# Mutating a minibinder against amidohydrolase 2

Target, amidohydrolase 2 from Terriglobia: MRIDSHHSFSERYPLEHLASILARNRFAGSVLVAQAFMPVLSLDFIRAIIPPFEPHLLDEYQRHPKFRGVCHSFTSEIPDSLGELERRGIPLDADAELILIRRIAERFPALRIVIDHLGGPPKGDWAHDLEMAAESPQVFCKLSGLARFQPSPRPYVQHALAVFGPRRLMFGSDWPACLPEFTWKASLAAFTQAIGPQTIEVREELLGGTAARFYGLGDKLE

Starting binder, 94 residues: MTDEDFDRIIEQIKDLEEDYDKEGAKLIIKFMKHMKKAKKEAEEEGNEDDYDFLDEVSDKLDKILELKPFPGNKGTAGMFKDLIDFVRDYLKRN

Structure prediction before any mutation:
Amino acid sequence: MRIDSHHSFSERYPLEHLASILARNRFAGSVLVAQAFMPVLSLDFIRAIIPPFEPHLLDEYQRHPKFRGVCHSFTSEIPDSLGELERRGIPLDADAELILIRRIAERFPALRIVIDHLGGPPKGDWAHDLEMAAESPQVFCKLSGLARFQPSPRPYVQHALAVFGPRRLMFGSDWPACLPEFTWKASLAAFTQAIGPQTIEVREELLGGTAARFYGLGDKLE
Amino acid sequence: MTDEDFDRIIEQIKDLEEDYDKEGAKLIIKFMKHMKKAKKEAEEEGNEDDYDFLDEVSDKLDKILELKPFPGNKGTAGMFKDLIDFVRDYLKRN
Repeated sequence: MRIDSHHSFSERYPLEHLASILARNRFAGSVLVAQAFMPVLSLDFIRAIIPPFEPHLLDEYQRHPKFRGVCHSFTSEIPDSLGELERRGIPLDADAELILIRRIAERFPALRIVIDHLGGPPKGDWAHDLEMAAESPQVFCKLSGLARFQPSPRPYVQHALAVFGPRRLMFGSDWPACLPEFTWKASLAAFTQAIGPQTIEVREELLGGTAARFYGLGDKLE
Repeated sequence: MTDEDFDRIIEQIKDLEEDYDKEGAKLIIKFMKHMKKAKKEAEEEGNEDDYDFLDEVSDKLDKILELKPFPGNKGTAGMFKDLIDFVRDYLKRN
């Protein structure tokens, strides 16, 4: 089952357009990173909805059948309220400096964390910092936002494969934010070129298996 | 191939009609309606070439729709002309 692990939408880029793109590319569904429950609950291809982290909304979020996690953009502080996510078993999509990801993972060892967009754009010793974040087994990473990795995402994706392995990495298009640099299909092409030759089993993990396990998607909870 | 597939492509072409080559858009819409009617009247399933054709039309439409708002790309008008030519070439073969 192939899953686009990271996208949004807008009035200009409606979800119906993405539904057609996913179907033609044989993707079974997607993970919507947005606070938009009511208009999208009936869309079968939306398998998960990842709204912004708001501690006072967690009870309401958990009543929605497609709620599967929260997202948060960190500055320099680690909110104590992340303990509620850990306690409830709610995973976190993190937009943060990679050094902070490591600190969050050490402080909340039962909190499942996925790093947005390979931790890009790369800064400082990105390769070392990614490796340190990957030492926490509950830390995953999205192979998305690949245009941020110049002149080619391939060396960066290959490093992520080495430090995480395919069971902790997942494809995401970042549609429509990837525009104009990448169309949805160009995002998939960039990912495919960057991972290089892989077995069928590894490709299927990266293209859906990891996301399905991380978010508890569908009917195959193992 | 479903009726929904034909209808979706027709609506996407209609949305582009006023912004590009209106005559070309009408050609594509007319052809798509003809294919839908011919399939229904013959009570036949689409063949592999018809599925490949519709997939390619849809891929070309997706690119146009995604890039249309961004100035400085290769020009979505040229992409629409390429789509018209693609449909014309299919008509010649079929």

The site on the target combined helical residues E16, H17, S20, I21, R24, W184 and K185 with loop residues R12, Y13, P14, W175, L179, P180 and T183. All structures and effects on binding described here were computed, and none was measured in a laboratory. Each mutant was built from and compared with the parent sequence, meaning the best design up to that point.

## 1. A25G and P71L

A25 lay in binder helix 1 and P71 in a loop, with unknown contacts because the starting binder could not be placed reliably. With both mutations applied, predicted binding went up, and both were kept. Neither new residue held a consistent target contact, leaving the gain unexplained.

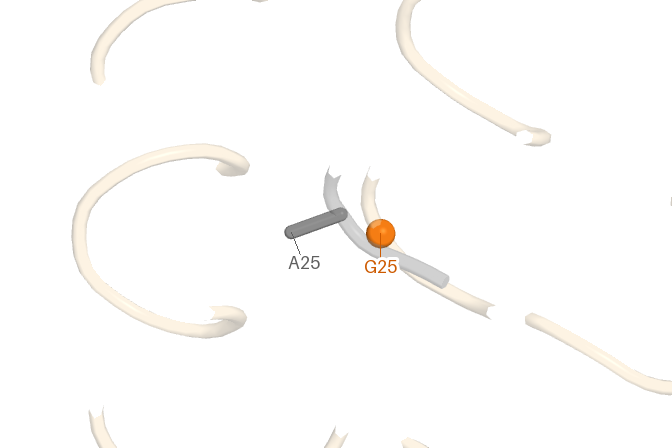
A25G, with no target residue in range; close-ups show old side chains in gray, new ones in orange and target residues in blue. Dashes in these pictures mark polar contacts in a single prediction; the discussion ignores those that don't recur across predictions.

## 2. E23K

E23, in binder helix 1, had no lasting contact with the target. E23K was predicted to strengthen binding greatly and was carried forward. K23 also lacked a partner, but the binder shifted, bringing I28, I29 and M32 against target H17, E16 and S20, respectively. The charge reversal may have favored this placement indirectly.

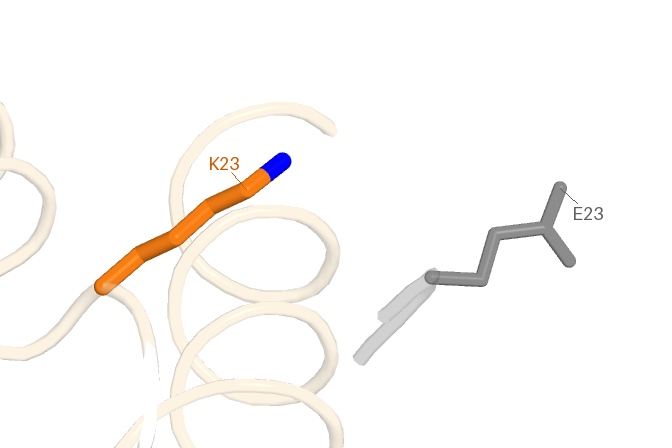
E23K, with the old binder laid onto the new pose and no target residue in range.

## 3. D62Y and L67Y

In binder helix 2, D62 hydrogen-bonded to target H17, touched I21 and formed a salt bridge with R24, while L67 rested on target P180. The mutant's predicted binding trailed far behind the parent sequence's. It could not be placed reliably, perhaps because the tyrosines removed a useful charge and crowded the interface.

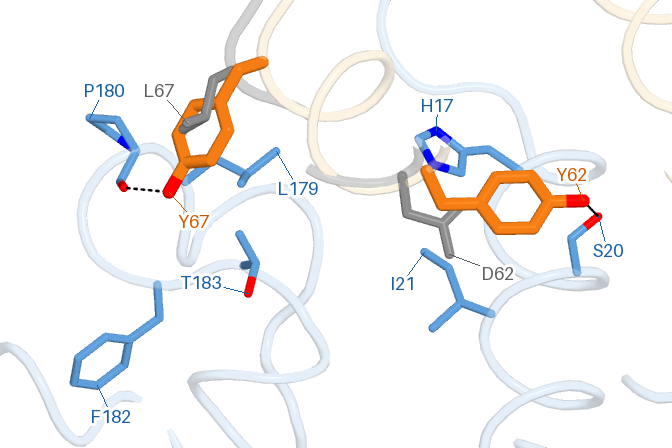
D62Y and L67Y with target H17, I21, L179 and P180.

## 4. M32L and D59Q

Binder M32 lay against target S20, and D59 in helix 2 formed salt bridges with target R24 and K185. Once both were mutated, predicted binding fell sharply. No dependable pose emerged. Neutral glutamine cannot form salt bridges, a plausible cause, although the branched leucine may also have fitted poorly.

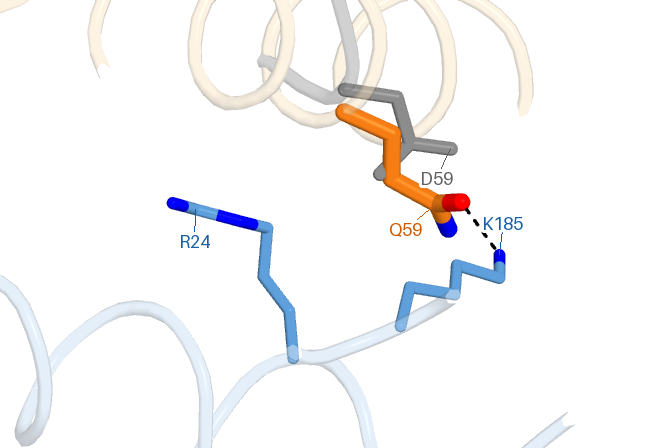
D59Q with target R24 and K185.

## 5. N47D

N47 sat in a binder loop without a regular target partner. N47D was predicted to weaken binding. The aspartate had no partner either, so the contacts did not explain the loss.

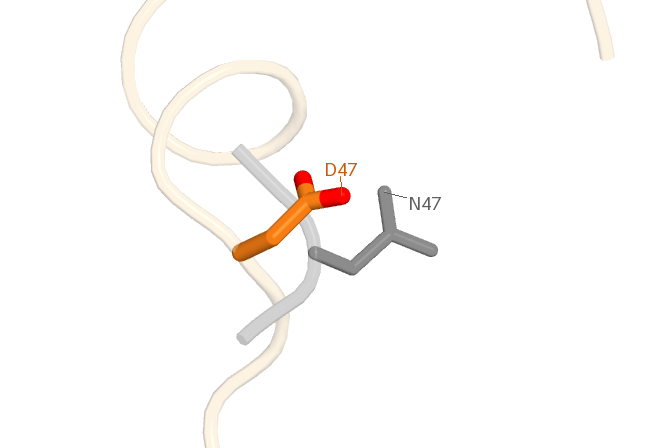
N47D, with no target residue close enough to draw.

## 6. I28L and M32P

In binder helix 1, I28 leaned on target H17 and M32 on target S20. Modelled binding fell far short of the parent sequence's. L28 met target P14 instead, P32 only grazed S20, and binder L65 lost target H17. Proline probably disturbed the helix, though its effect was not isolated.

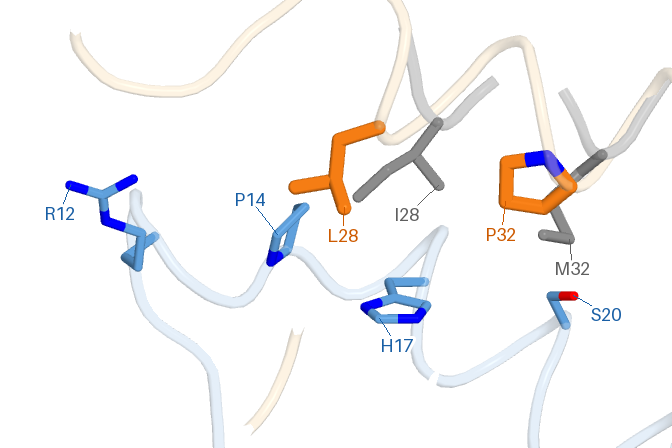
I28L and M32P with target R12, P14, H17 and S20, the old binder laid onto the new pose.

## 7. M32K and D59S

Binder M32 covered target S20, while D59 paired with target R24 and K185. With lysine and serine in their places, predicted binding dropped steeply. The binder's placement became uncertain. Removing an acid and adding a base likely suited this positive patch poorly.

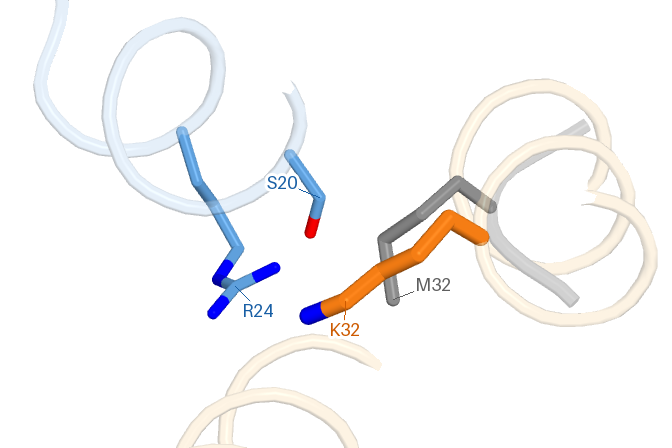
M32K with target S20 and R24, the mutant laid onto the earlier design's pose.

## 8. E45N and L91R

Neither E45 in binder helix 1 nor L91 in helix 3 engaged the target consistently. The pair was predicted to leave binding about unchanged and was not kept. Both replacements also stayed out of the interface.

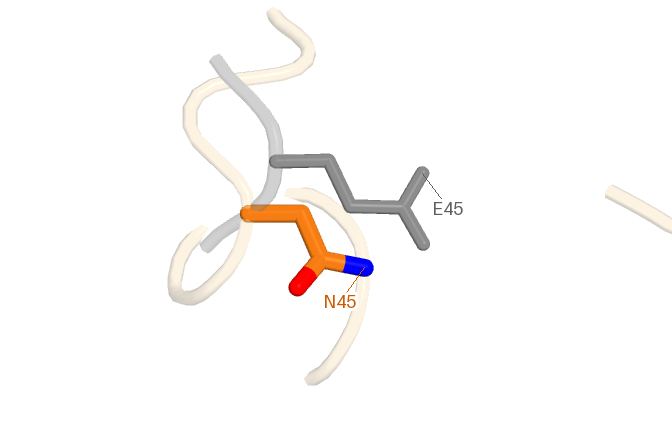
E45N, with no target residue in range.

## 9. I28R and I29A

Binder I28 and I29 supplied nonpolar contacts to target H17 and E16. The mutant's computed binding lagged far behind that of the parent sequence. No trustworthy pose remained, suggesting that helix 1 could not accommodate the charged arginine, the smaller alanine or both.

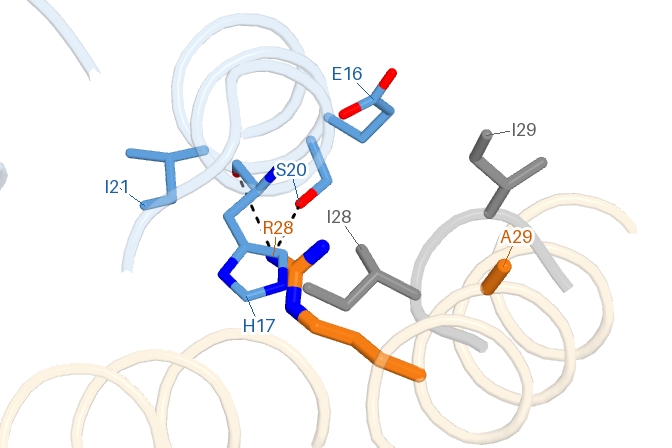
I28R and I29A with target E16, H17, S20 and I21.

## 10. S58A and L67E

In binder helix 2, S58 touched target R24 and L67 touched target P180. When both were changed, predicted binding went down sharply. A58 still met R24, whereas E67 left P180 and only brushed target T183. A carboxylate is a poor partner for a proline ring, making L67E the likelier, though unproven, cause.

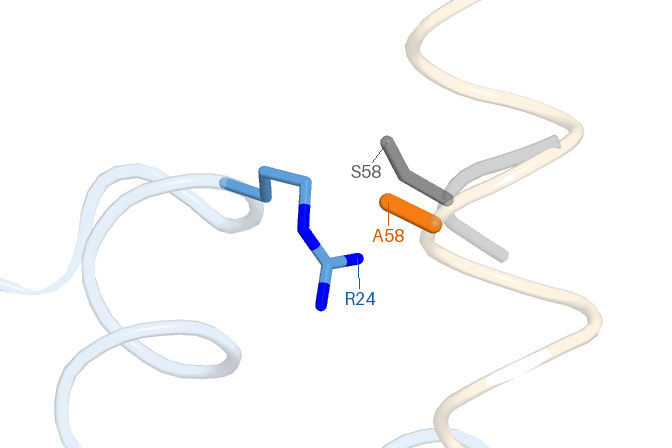
S58A with target R24.

## 11. D55E and D62E

D55 in binder helix 2 just reached target R24, while D62 engaged target H17, I21 and R24. Lengthening both acids was predicted to weaken binding greatly. Both glutamates formed salt bridges with R24, and E62 still touched I21, but its hydrogen bond to H17 was missing. Binder I28 and M32 lost their contacts, while I29 gained target H17 and E66 gained target I21. Charge alone was apparently insufficient without the shorter geometry.

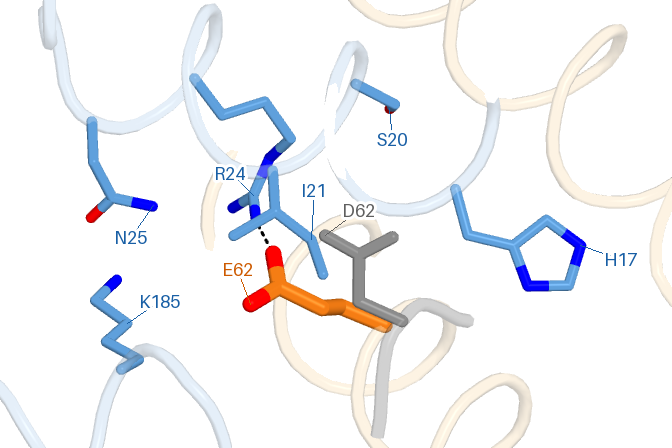
D62E with target H17, I21, R24 and K185.

## 12. E66D and P69E

E66 in binder helix 2 hydrogen-bonded to target W175 and the W184 backbone, made a backbone hydrogen bond to Y13, and touched L179 and T183. Binder P69 rested on target R12 and Y13. Predicted binding was far below the parent sequence's.

Yet both replacements retained those contacts: D66 added a hydrogen bond and packing with target H17, and E69 a salt bridge with target R12. Binder M32 gained target A19, but D62 lost its hydrogen bond to H17. Competition for that histidine, or loss of proline's rigidity, may have outweighed the additions.

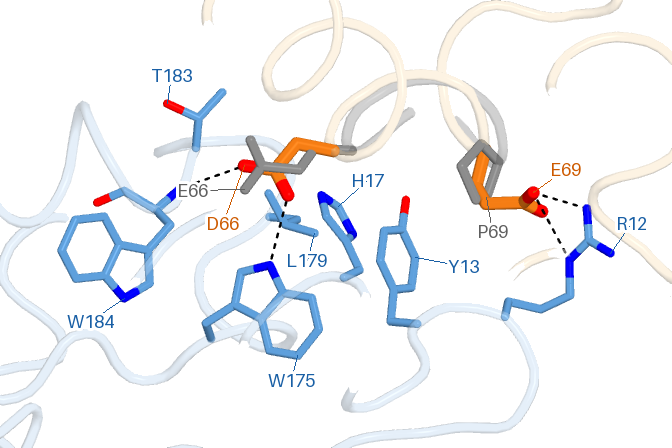
E66D and P69E with target R12, Y13, H17, W175 and W184.

## 13. D55W and D62E

Binder D55 skimmed target R24, and D62 linked target H17, I21 and R24. With these mutations applied, predicted binding fell heavily. The complex could not be modelled with confidence. Both mutants containing D62E had now fared badly, suggesting that length mattered there, but each also changed D55.

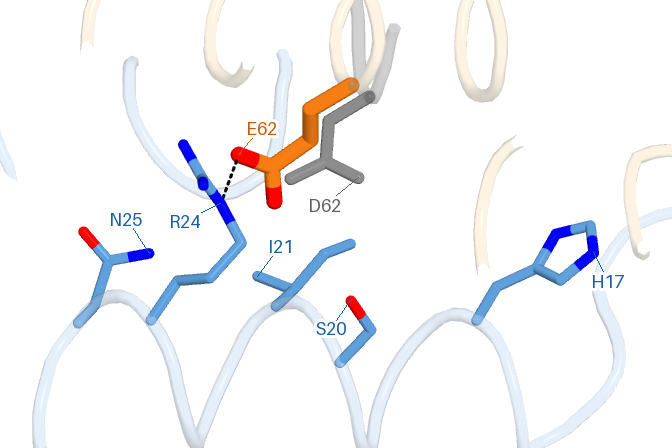
D62E with target H17, S20, I21 and R24.

## 14. K14E and D19N

K14 and D19, in binder helix 1, had no persistent target contacts. The pair was predicted to strengthen binding and entered the parent sequence. Neither replacement engaged the target, but binder Y20 and the D21 backbone reached target R12, and I28 met target P14. Binder M32, L65 and P69 lost contact with target S20, H17 and R12, respectively. The benefit seemed indirect, possibly an adjustment of helix 1.

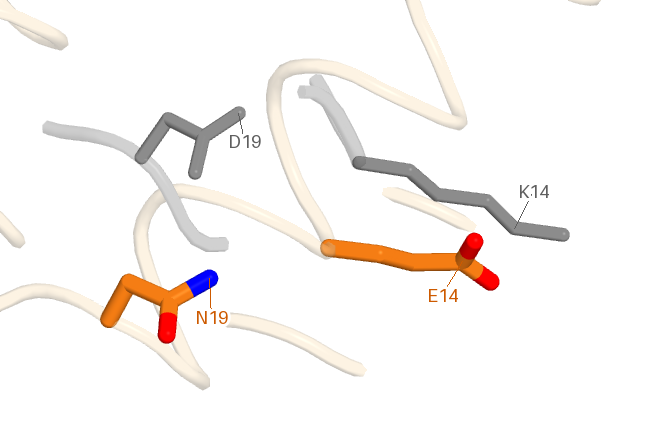
K14E and D19N, with no target residue in range.

## 15. R8K and L91R

R8 in binder helix 1 and L91 in helix 3 lay outside the interface. The mutant's predicted binding surpassed that of the parent sequence, and both mutations were kept. The new residues also stayed outside it. Binder Y20 exchanged target R12 for packing against P14 and H17 and a hydrogen bond to H17, while binder D21 lost R12 and I28 lost P14. The new seating of Y20 may have helped. L91R had brought no gain alongside E45N, but R8K was never tested alone, so neither could be credited.

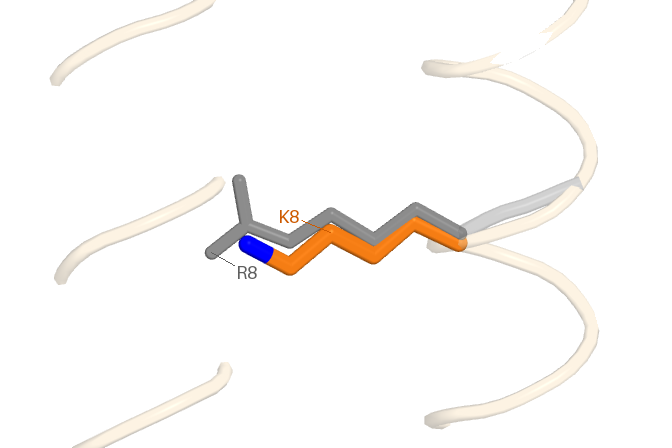
R8K, with the old binder laid onto the new pose and no target residue in range.

## 16. G25K and D55Y

Binder G25 lightly touched target P14 and E16, and D55 made a backbone hydrogen bond to target R24. With both enlarged, predicted binding dropped sharply. K25 found no stable partner, and Y55 lay against R24. Binder Y20 lost its packing with target P14 and H17, while K39 no longer sat near the like-charged target R24. Added bulk may have displaced helix 1.

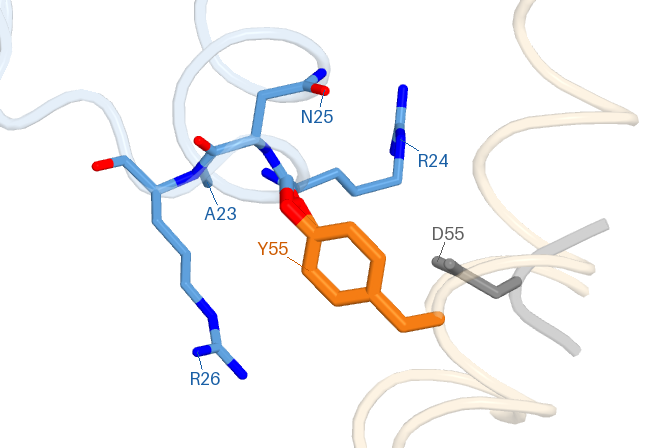
D55Y with target A23, R24, N25 and R26.

## The resulting design

The best design was mutant 15: MTDEDFDKIIEQIEDLEENYDKKGGKLIIKFMKHMKKAKKEAEEEGNEDDYDFLDEVSDKLDKILELKPFLGNKGTAGMFKDLIDFVRDYRKRN

It carried R8K, K14E, D19N, E23K, A25G, P71L and L91R. Its interface was modelled with confidence, and its predicted binding far exceeded that of the starting binder.

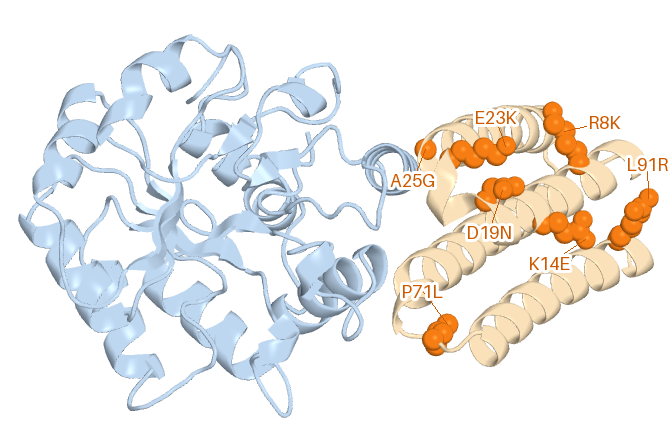
The final complex, with the target pale blue, the binder pale orange and side chains that differ from the start as orange spheres.

## What the predictions favored

Binder helix 2 carried much of the interface. The predictions favored aspartate at 59 facing target R24 and K185, aspartate at 62 between target H17 and R24, and glutamate at 66 reaching target W175 and the W184 backbone. Binder D55 and S58 also met R24. Nonpolar side chains completed this face: L65 on target H17, L67 on P180, P69 on R12 and Y13, and F70 on L179 and P180.

On binder helix 1, the favored design placed tyrosine at 20 against target P14 and H17, and hydrophobic I28, I29 and M32 against target H17, E16 and S20. Binder Y20, L65 and F70 were never mutated, so their roles rested on modelled contacts alone.

Every predicted gain came from mutations without steady target contacts of their own, whereas every mutant that altered an interface residue fared far worse. Those changes came in pairs, leaving individual blame uncertain. Taken together, the predictions argued against neutralizing or resizing the interface acids, charging the nonpolar contacts, putting proline at 32 or adding bulk at 25 and 55, even when a new salt bridge resulted.